The target is adenine phosphoribosyltransferase from Halobacteria, possibly a single domain of it: MQRLRQSVHDAPVVERDGYRYLVHPVSNGIPTLDPRLMREVVNGLLRLVDFEDADVIVTPVTMGVHVATALSLTTDVPLVVIRSREYGFDDEVPFEHPDGQYYLNDVTAGDRVVVVDDLVNTGQSIAAVVEALDDVGAELLDVACVLRRVDSRDDLAAVDVKRLLDVAVTDDGVEIVDE

The starting binder is a 77-residue minibinder: MLRKADLSEEQREEFRRALRKAVRMLGDAQERGDDEKQDRLFRVIRELYRIYRAPETDASFEELVELFERRAEAAAQ

In silico complex, binder last:
């Protein structure tokens, strides 16, 4: 994971409304997303997660779509993107998400799901997604992300999240946290 | 839905065995920082998933799984 580790060390940090956010190629496309970096990330996730039984990969908008699409193309598992925009389809399912109302489409009861995201912080986003999938009768196989931010974690997520690196945002930048 | 539902449990187990072997070799190459081996093993894993989800008509599934297992072994050397 040499490229991913270096990209984390080099990641800019932006402060908005008293909160510090890392900006990373895999999430933001900033700095430029090198295809060798994305390949390394995909290879790491292929080690963490078995996609053999998956009917669908699910990712919430927006920043996880890059890695989820790469996984979909690699594994030939279809991709569903949860939207923050209502389209009004008959089977569209609204649900509460920390960033507002989100909308689930094209997942049906009995679907076996792998949830993929780029970064998990408090786990509140993932928890909302998992609850919405359970409500429609889907079976959760696994949850994975690229980076887990551990410096602001609360006791909110009951879901075990596989990840490539644990990271912390400090006054000096982004650091990798060895577990 | 995808064609994996057409596979027997024995075929699924053979795929699983081959996939996990290739993934283990990928992990070893990744730990050594060997980009060329990683690239070759990535392609093998992608092809294994492809035949699993949409088996080709010209060769038996088991023969294709064995072919890509041999390619993983070659890629790891």
């Amino acid at each position: 994971m040499q490229r991913l580790r270096q990209s984390v060390h080099d990641a800019p940090v932006v402060e908005r409304d008293g909160y510090r956010y890392l900006v990373h190629p895999v999430s933001n496309g900033i700095p430029t997303l090198d295809p060798r970096l994305m390949r390394e990330v995909v290879n790491g996730l292929l080690r963490l997660v078995d996609f053999e039984d998956a009917d669908v990969i699910v990712t919430p908008v927006t920043m996880g779509v890059h890695v989820a699409t790469a996984l979909s193309l690699t594994t030939d598992v279809p991709l569903v993107v949860i939207r923050s925009r209502e389209y009004g389809f008959d089977d569209e399912v609204p649900f509460e998400h920390p960033d507002g109302q989100y909308y689930l489409n094209d997942v049906t009861a009995g679907d076996r799901v792998v949830v993929v995201d780029d970064l998990v912080n408090t786990g509140q986003s993932i928890a909302a997604v998992v609850e919405a999938l359970d409500d429609v009768g889907a079976e959760l196989l696994d949850v994975a992300c690229v980076l887990r931010r551990v410096d602001s974690r609360d006791d909110l997520a009951a879901v075990d999240v596989k990840r490539l690196l644990d990271v912390a945002v400090t006054d000096d930048g982004v650091e990798i946290v060895d577990e | 839905m995808l064609r994996k539902a057409d596979l027997s449990e024995e075929q699924r187990e053979e795929f699983r065995r081959a996939l996990r072997k290739a993934v283990r070799m990928l992990g070893d190459a990744q730990e050594r920082g060997d980009d060329e081996k990683q690239d070759r093993l990535f392609r093998v894993i992608r092809e294994l998933y492809r035949i699993y989800r949409a088996p080709e008509t010209d060769a038996s599934f088991e023969e294709l799984v064995e072919l890509f297992e041999r390619r993983a072994e070659a890629a790891a050397q």

The site is a largely helical surface where the target's Arg3, Arg36, Arg39 and Arg47 lie alongside Asn43, Leu46, Thr74 and Thr75, with acidic loops bearing Asp50, Glu52, Asp53 and Asp76. The binder faces it with helices 1 and 2. None of these binders has been made or tested; all structures and outcomes are computed. Each round alters the incumbent, the best design so far. Replaced residues are always the binder's, and their contact partners the target's.

Round 1 changes Val23 to Ala in helix 1 and Tyr49 to Phe in helix 2. Valine packs against Arg47, while tyrosine touches Thr75 and hydrogen-bonds to the Phe51 backbone. What happens?

Result: Predicted affinity is much higher, and this becomes the incumbent. Ala23 keeps the Arg47 contact, and its backbone hydrogen-bonds to Asn43. Phe49 rests against Leu46, Glu52, Thr74 and Thr75. A smaller side chain and a less polar ring may allow closer seating, though their contributions cannot be separated.

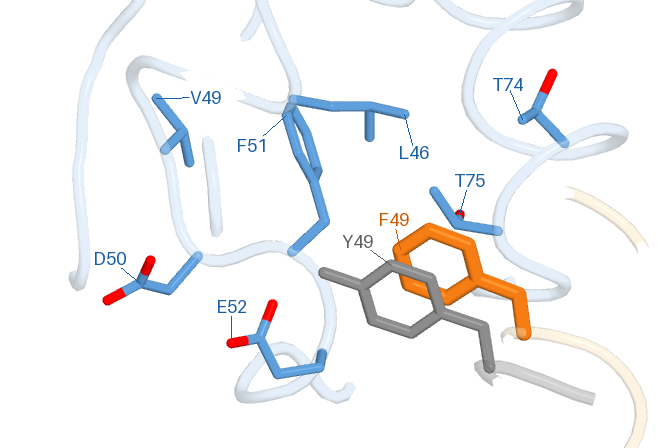
Tyr49 to Phe near target Leu46, Phe51 and Thr75, with the old side chain gray, the new one orange and target residues blue. These views use one predicted model apiece and draw its polar contacts as dashes; the description keeps to bonds found in a majority of the models.

Round 2 brings Arg24 to Tyr and Gly27 to Asp in helix 1. Both originals graze Arg47, and the glycine also Asn43. How does the pair fare?

Result: The predicted effect is strongly negative. Tyr24 packs against Arg47, and Asp27 bonds with Arg47 and Asn43, but binder Ala23 loses both partners. The added bulk may push the helix out of place.

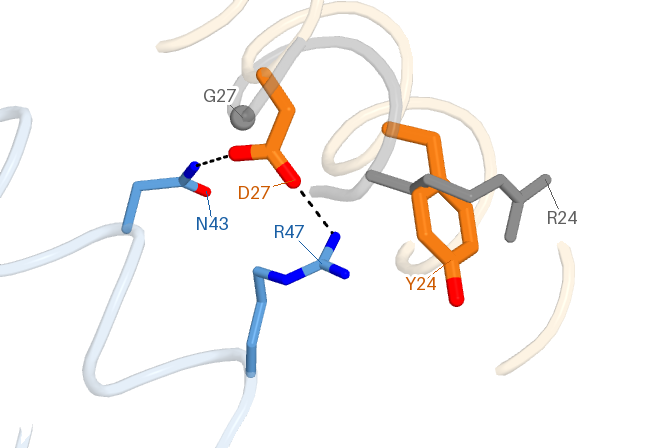
Gly27 to Asp and Arg24 to Tyr beside target Asn43 and Arg47.

In round 3, what follows from Arg20 to Phe and Arg53 to Lys? Arg20, in helix 1, forms salt bridges with Asp50 and Glu52. Arg53, in helix 2, hydrogen-bonds to the backbone of Ala54 and Asp76.

Result: The pair is predicted to be severely damaging, and no reliable pose emerges. Phenylalanine may suit the acidic loop poorly, or lysine may fail to reproduce arginine's hydrogen bonds.

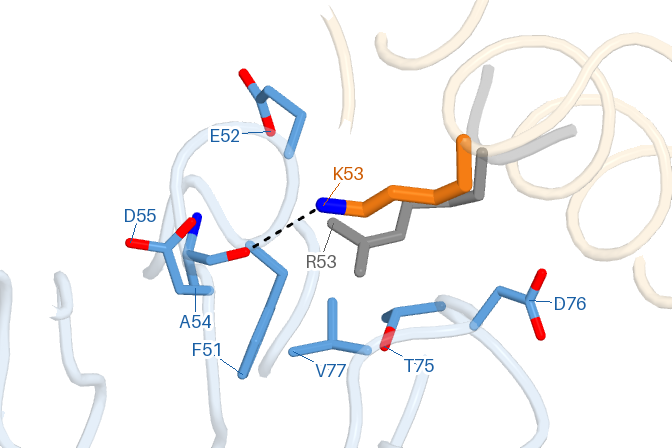
Arg53 to Lys near target Ala54, Asp76 and Val77.

Round 4 combines Gly27 to Ala, Glu31 to Asp and, in helix 2, Gln38 to Glu. Gly27 skims Asn43 and Arg47, Glu31 bonds with Arg5 and the Met1 backbone, and Gln38 brushes Arg3 and Arg36. What is the effect?

Result: Predicted affinity is higher, and all three are kept. Ala27 packs against Arg47, Asp31 retains only the Met1 bond, and Glu38 forms salt bridges with Arg3 and Arg36. Charge pairing and a snug methyl group are both plausible contributors.

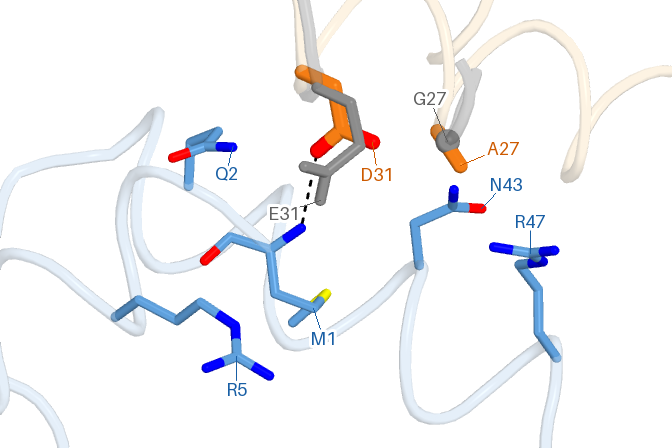
Glu31 to Asp and Gly27 to Ala near target Met1, Arg5 and Arg47.

Round 5 tries Arg3 to Trp in the opening loop and Arg50 to Leu in helix 2. The first arginine hardly reaches Asp55; the second pairs with Asp76. How does binding respond?

Result: The predicted effect is negative. Trp3 finds no lasting partner, and Leu50 only packs against Asp76, so the lost salt bridge may be the cost.

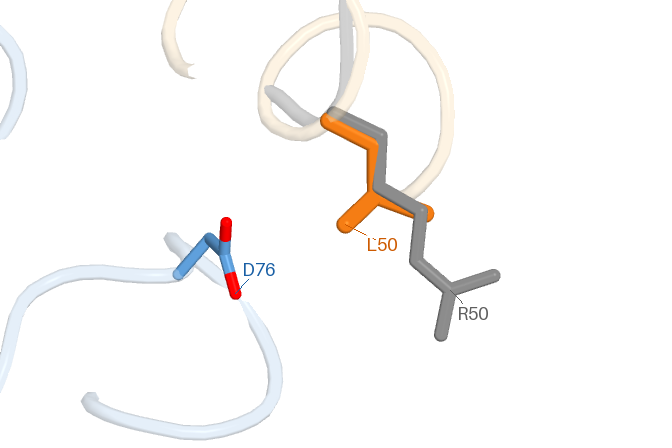
Arg50 to Leu beside target Asp76.

What about round 6, with Leu19 to Ile and Glu38 to Gln? Leu19, in helix 1, lightly touches Glu52, and Glu38 pairs with Arg3 and Arg36.

Result: Predicted affinity is far lower. Ile19 has no stable contact, and Gln38 merely leans on Arg36. Removing a negative charge among arginines is a likely cause, though isoleucine may share the blame.

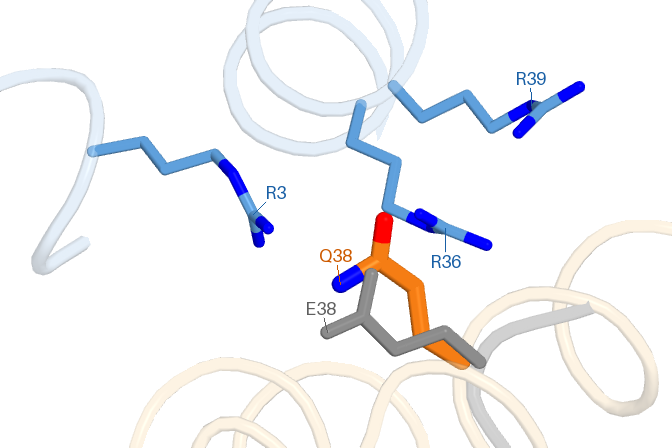
Glu38 to Gln near target Arg3, Arg36 and Arg39.

Round 7 makes Phe15 to Leu and Arg24 to Asp in helix 1. The ring lies against Glu52, and the arginine grazes Arg47. What comes of it?

Result: The pair is predicted to be advantageous and joins the incumbent. Leu15 has no persistent contact, but Asp24 forms a salt bridge with Arg47, which binder Arg20 now also engages. Exchanging a like charge for an opposite one probably helps.

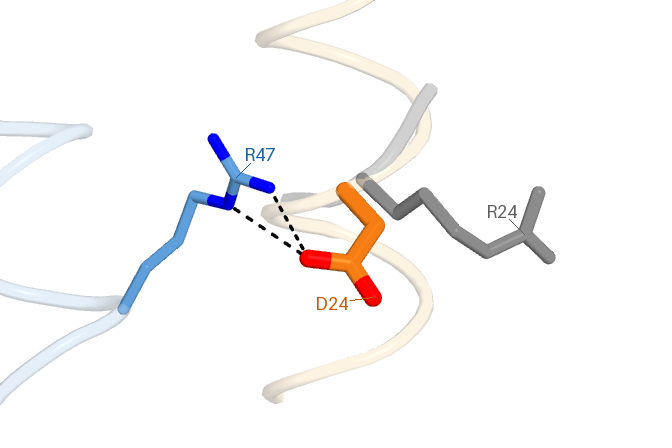
Arg24 to Asp beside target Arg47.

Round 8 introduces Phe42 to His and Arg50 to Lys in helix 2. Phe42 packs against Arg39 and Thr74, while Arg50 now only brushes Asp76. Does anything shift?

Result: Both are predicted to be tolerated, and the incumbent stays. His42 keeps the Arg39 contact and Lys50 touches Asp76. Preserving a ring and a positive charge may suffice.

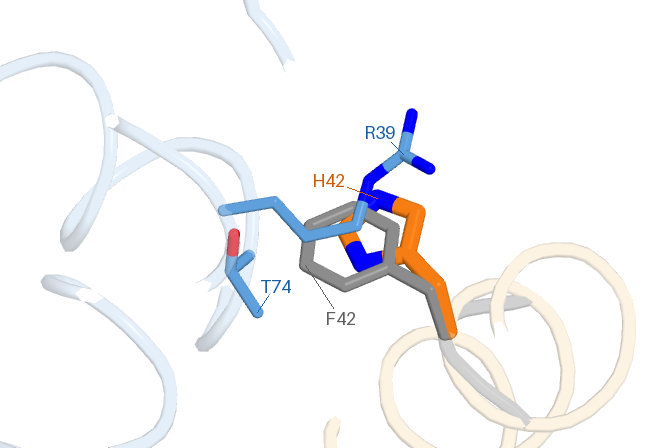
Phe42 to His near target Arg39 and Thr74.

Round 9 pairs Arg20 to His with Asp35 to Val. Arg20 bonds with Asp50 and the Arg47 backbone; Asp35, in helix 2, forms salt bridges with Arg3 and Arg36. What is the outcome?

Result: Predicted affinity is about the same, so neither is kept. His20 hydrogen-bonds to Asp50 and Glu52, and Val35 packs against Arg36, perhaps offsetting the lost salt bridges.

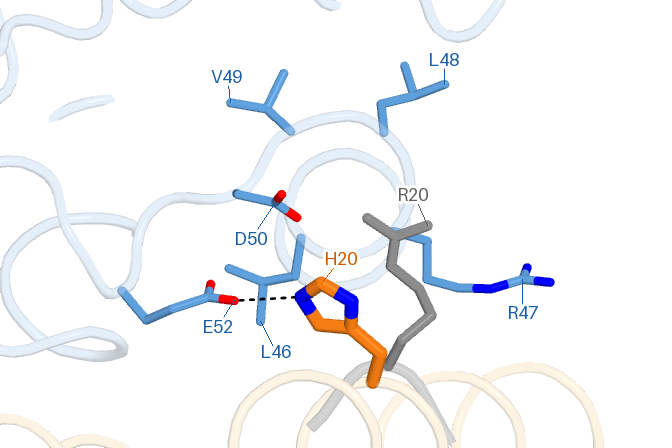
Arg20 to His near target Arg47, Asp50 and Glu52.

In round 10, how do Arg20 to Asp and Asp39 to Trp compare with the incumbent? Arg20 engages Arg47 and Asp50, and Asp39, in helix 2, pairs with Arg36 and Arg39.

Result: The predicted effect is neutral, and the incumbent stands. Asp20 sits near the like charges of Asp50 and Glu52, Trp39 packs against Arg39, and binder Glu38 switches to that arginine. The contacts do not explain why the apparent repulsion costs so little.

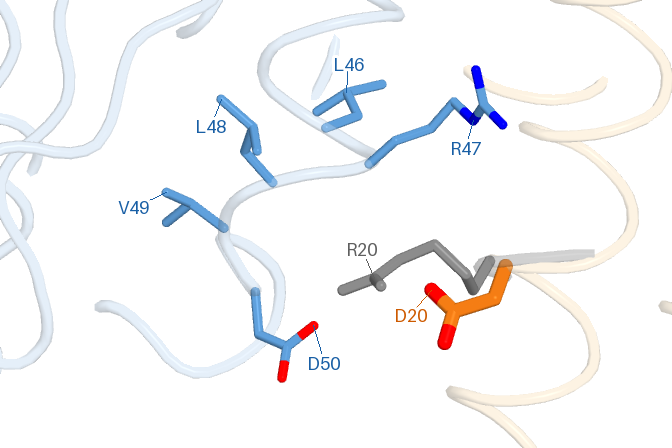
Arg20 to Asp near target Arg47 and Asp50.

Round 11 applies Gln30 to Val in helix 1 and Phe42 to Leu. Glutamine rests on Glu40, and phenylalanine on Arg39 and Thr74. What follows?

Result: Predicted affinity is much lower, with no trustworthy pose. Valine's branching is unfavorable in helices, and leucine lacks the flat ring that histidine preserved; either could matter.

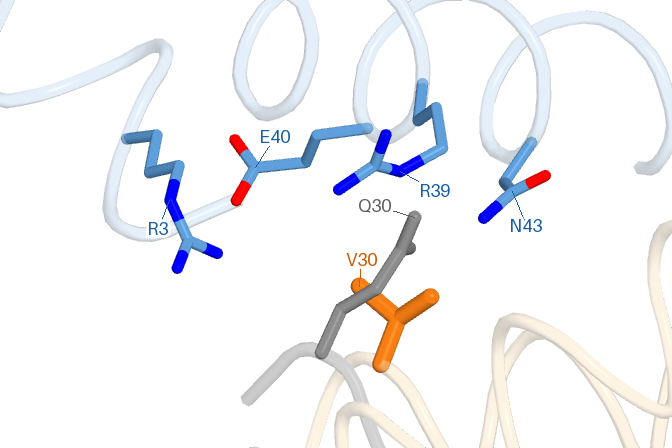
Gln30 to Val near target Arg39, Glu40 and Asn43.

Round 12 takes Arg20 to Leu and Glu38 to Arg. The originals form salt bridges, Arg20 with Asp50 and Glu38 with Arg3 and Arg36. How does this design do?

Result: The predicted effect is sharply negative, and the binder's placement is uncertain. Arg38 would presumably repel the target's arginines, and Leu20 would offer the acidic loop no polar group.

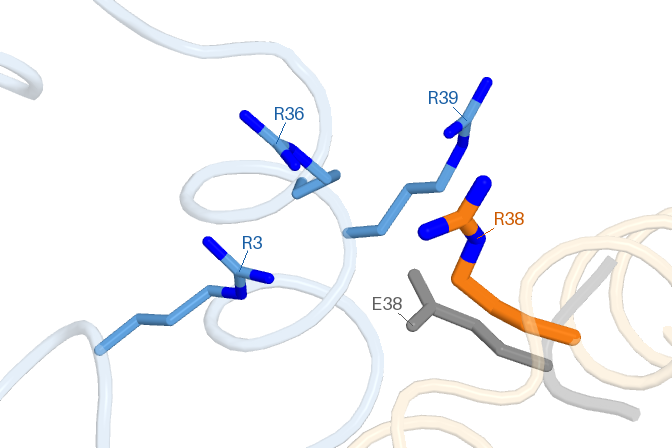
Glu38 to Arg near target Arg3, Arg36 and Arg39.

What do Arg46 to Val and Arg53 to Glu do in round 13? In helix 2, Arg46 lies against Thr74, and Arg53 bonds to the backbone of Ala54 and Asp76.

Result: They are predicted to be damaging. Val46 scarcely reaches Thr74, while Glu53 loses the backbone bonds and faces Asp76, probably with some repulsion.

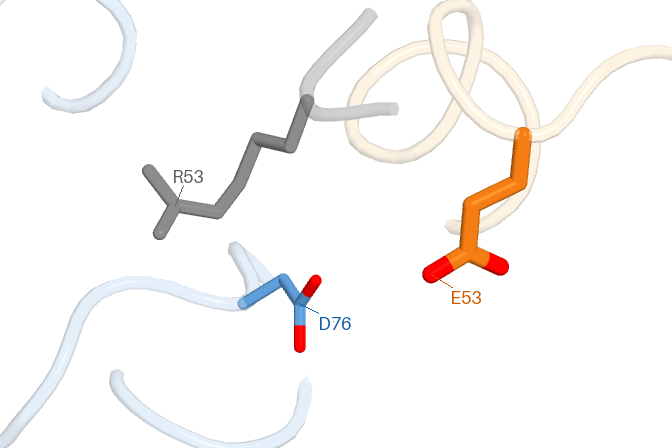
Arg53 to Glu beside target Asp76, with the old binder laid onto the new pose.

Round 14 sets Arg20 to Lys alongside Phe49 to Val. Arg20 engages Arg47 and Asp50; Phe49 touches Leu46, Phe51, Glu52 and Thr75. What changes?

Result: Predicted affinity holds roughly level, leaving the incumbent in place. Val49 touches only Thr75, but Lys20 pairs with Asp50 and Glu52 and bonds to the Leu46 and Val49 backbone of the target. A gain may be masking a loss.

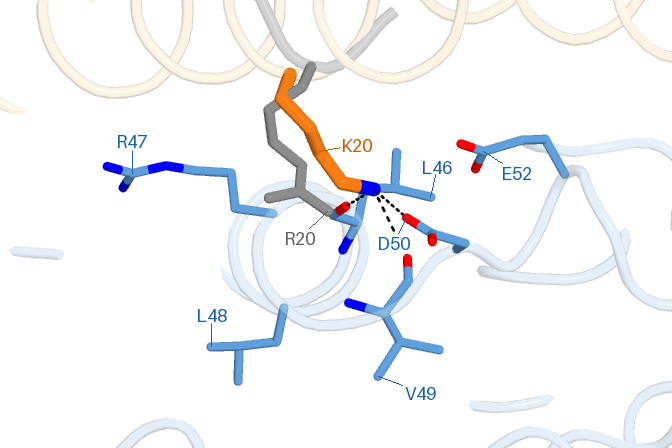
Arg20 to Lys near target Leu46, Val49, Asp50 and Glu52.

Round 15 offers Asp35 to Leu and Arg46 to Val. Asp35 pairs with Arg3 and Arg36, and Arg46 packs against Thr74. Where does this lead?

Result: The predicted effect is positive, and both are carried forward. Leu35 packs against Arg36, and Val46 against Thr74. Nonpolar contact may suit both spots, which also points to Glu53 as the likelier problem in round 13.

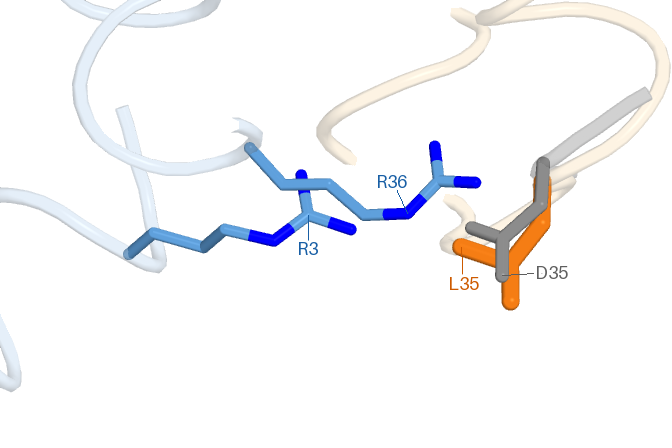
Asp35 to Leu near target Arg3 and Arg36.

Round 16 uses Leu26 to Pro in helix 1 and Asp39 to Glu. Leucine rests on Asn43, and aspartate pairs with Arg36. What is the verdict?

Result: The pair is predicted to be highly damaging. Pro26 still touches Asn43, but Glu39 loses the salt bridge and only grazes Arg39. Proline probably distorts the helix, and binder Arg20 loses its hold on Arg47.

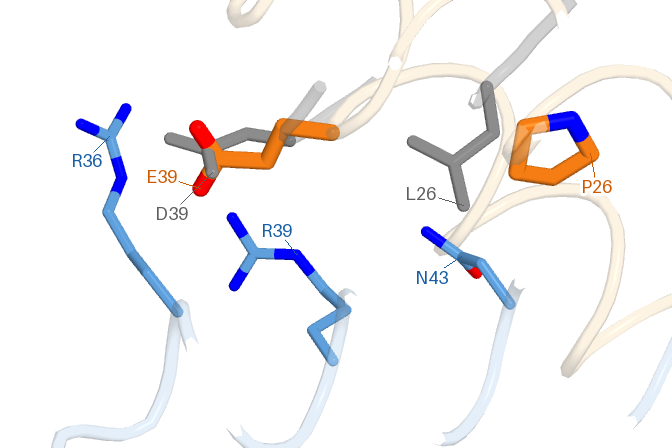
Asp39 to Glu and Leu26 to Pro near target Arg36, Arg39 and Asn43.

The best design comes from round 15, with a confidently modelled interface and far higher predicted affinity than the start: MLRKADLSEEQREELRRALRKAADMLADAQDRGDLEKEDRLFRVIVELFRIYRAPETDASFEELVELFERRAEAAAQ

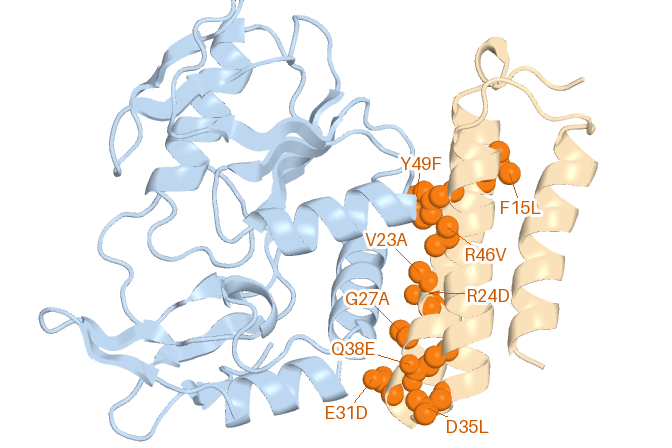
The final complex, with the target pale blue, the binder pale orange and side chains that differ from the start as orange spheres.

What does this target want from a binder? Since replacements always came in groups, individual preferences are inferences. In helix 1, the predictions favor small alanines at 23 and 27 and an acidic Asp24 around the target's Arg47, with Leu26 on its Asn43 and Gln30 on its Glu40. Binder position 20 accepts varied polar side chains.

In helix 2, they favor Glu38 facing the target's Arg3 and Arg36, nonpolar residues at 35 and 46, a ring at 42, Phe49 against the target's Leu46 and Thr75, and Arg53 bonding to the backbone of its loops.

They argue against bulk at 24 and 27 together, proline within helix 1, hydrophobic residues at 20, losing the negative charge at 38, and replacing Arg53.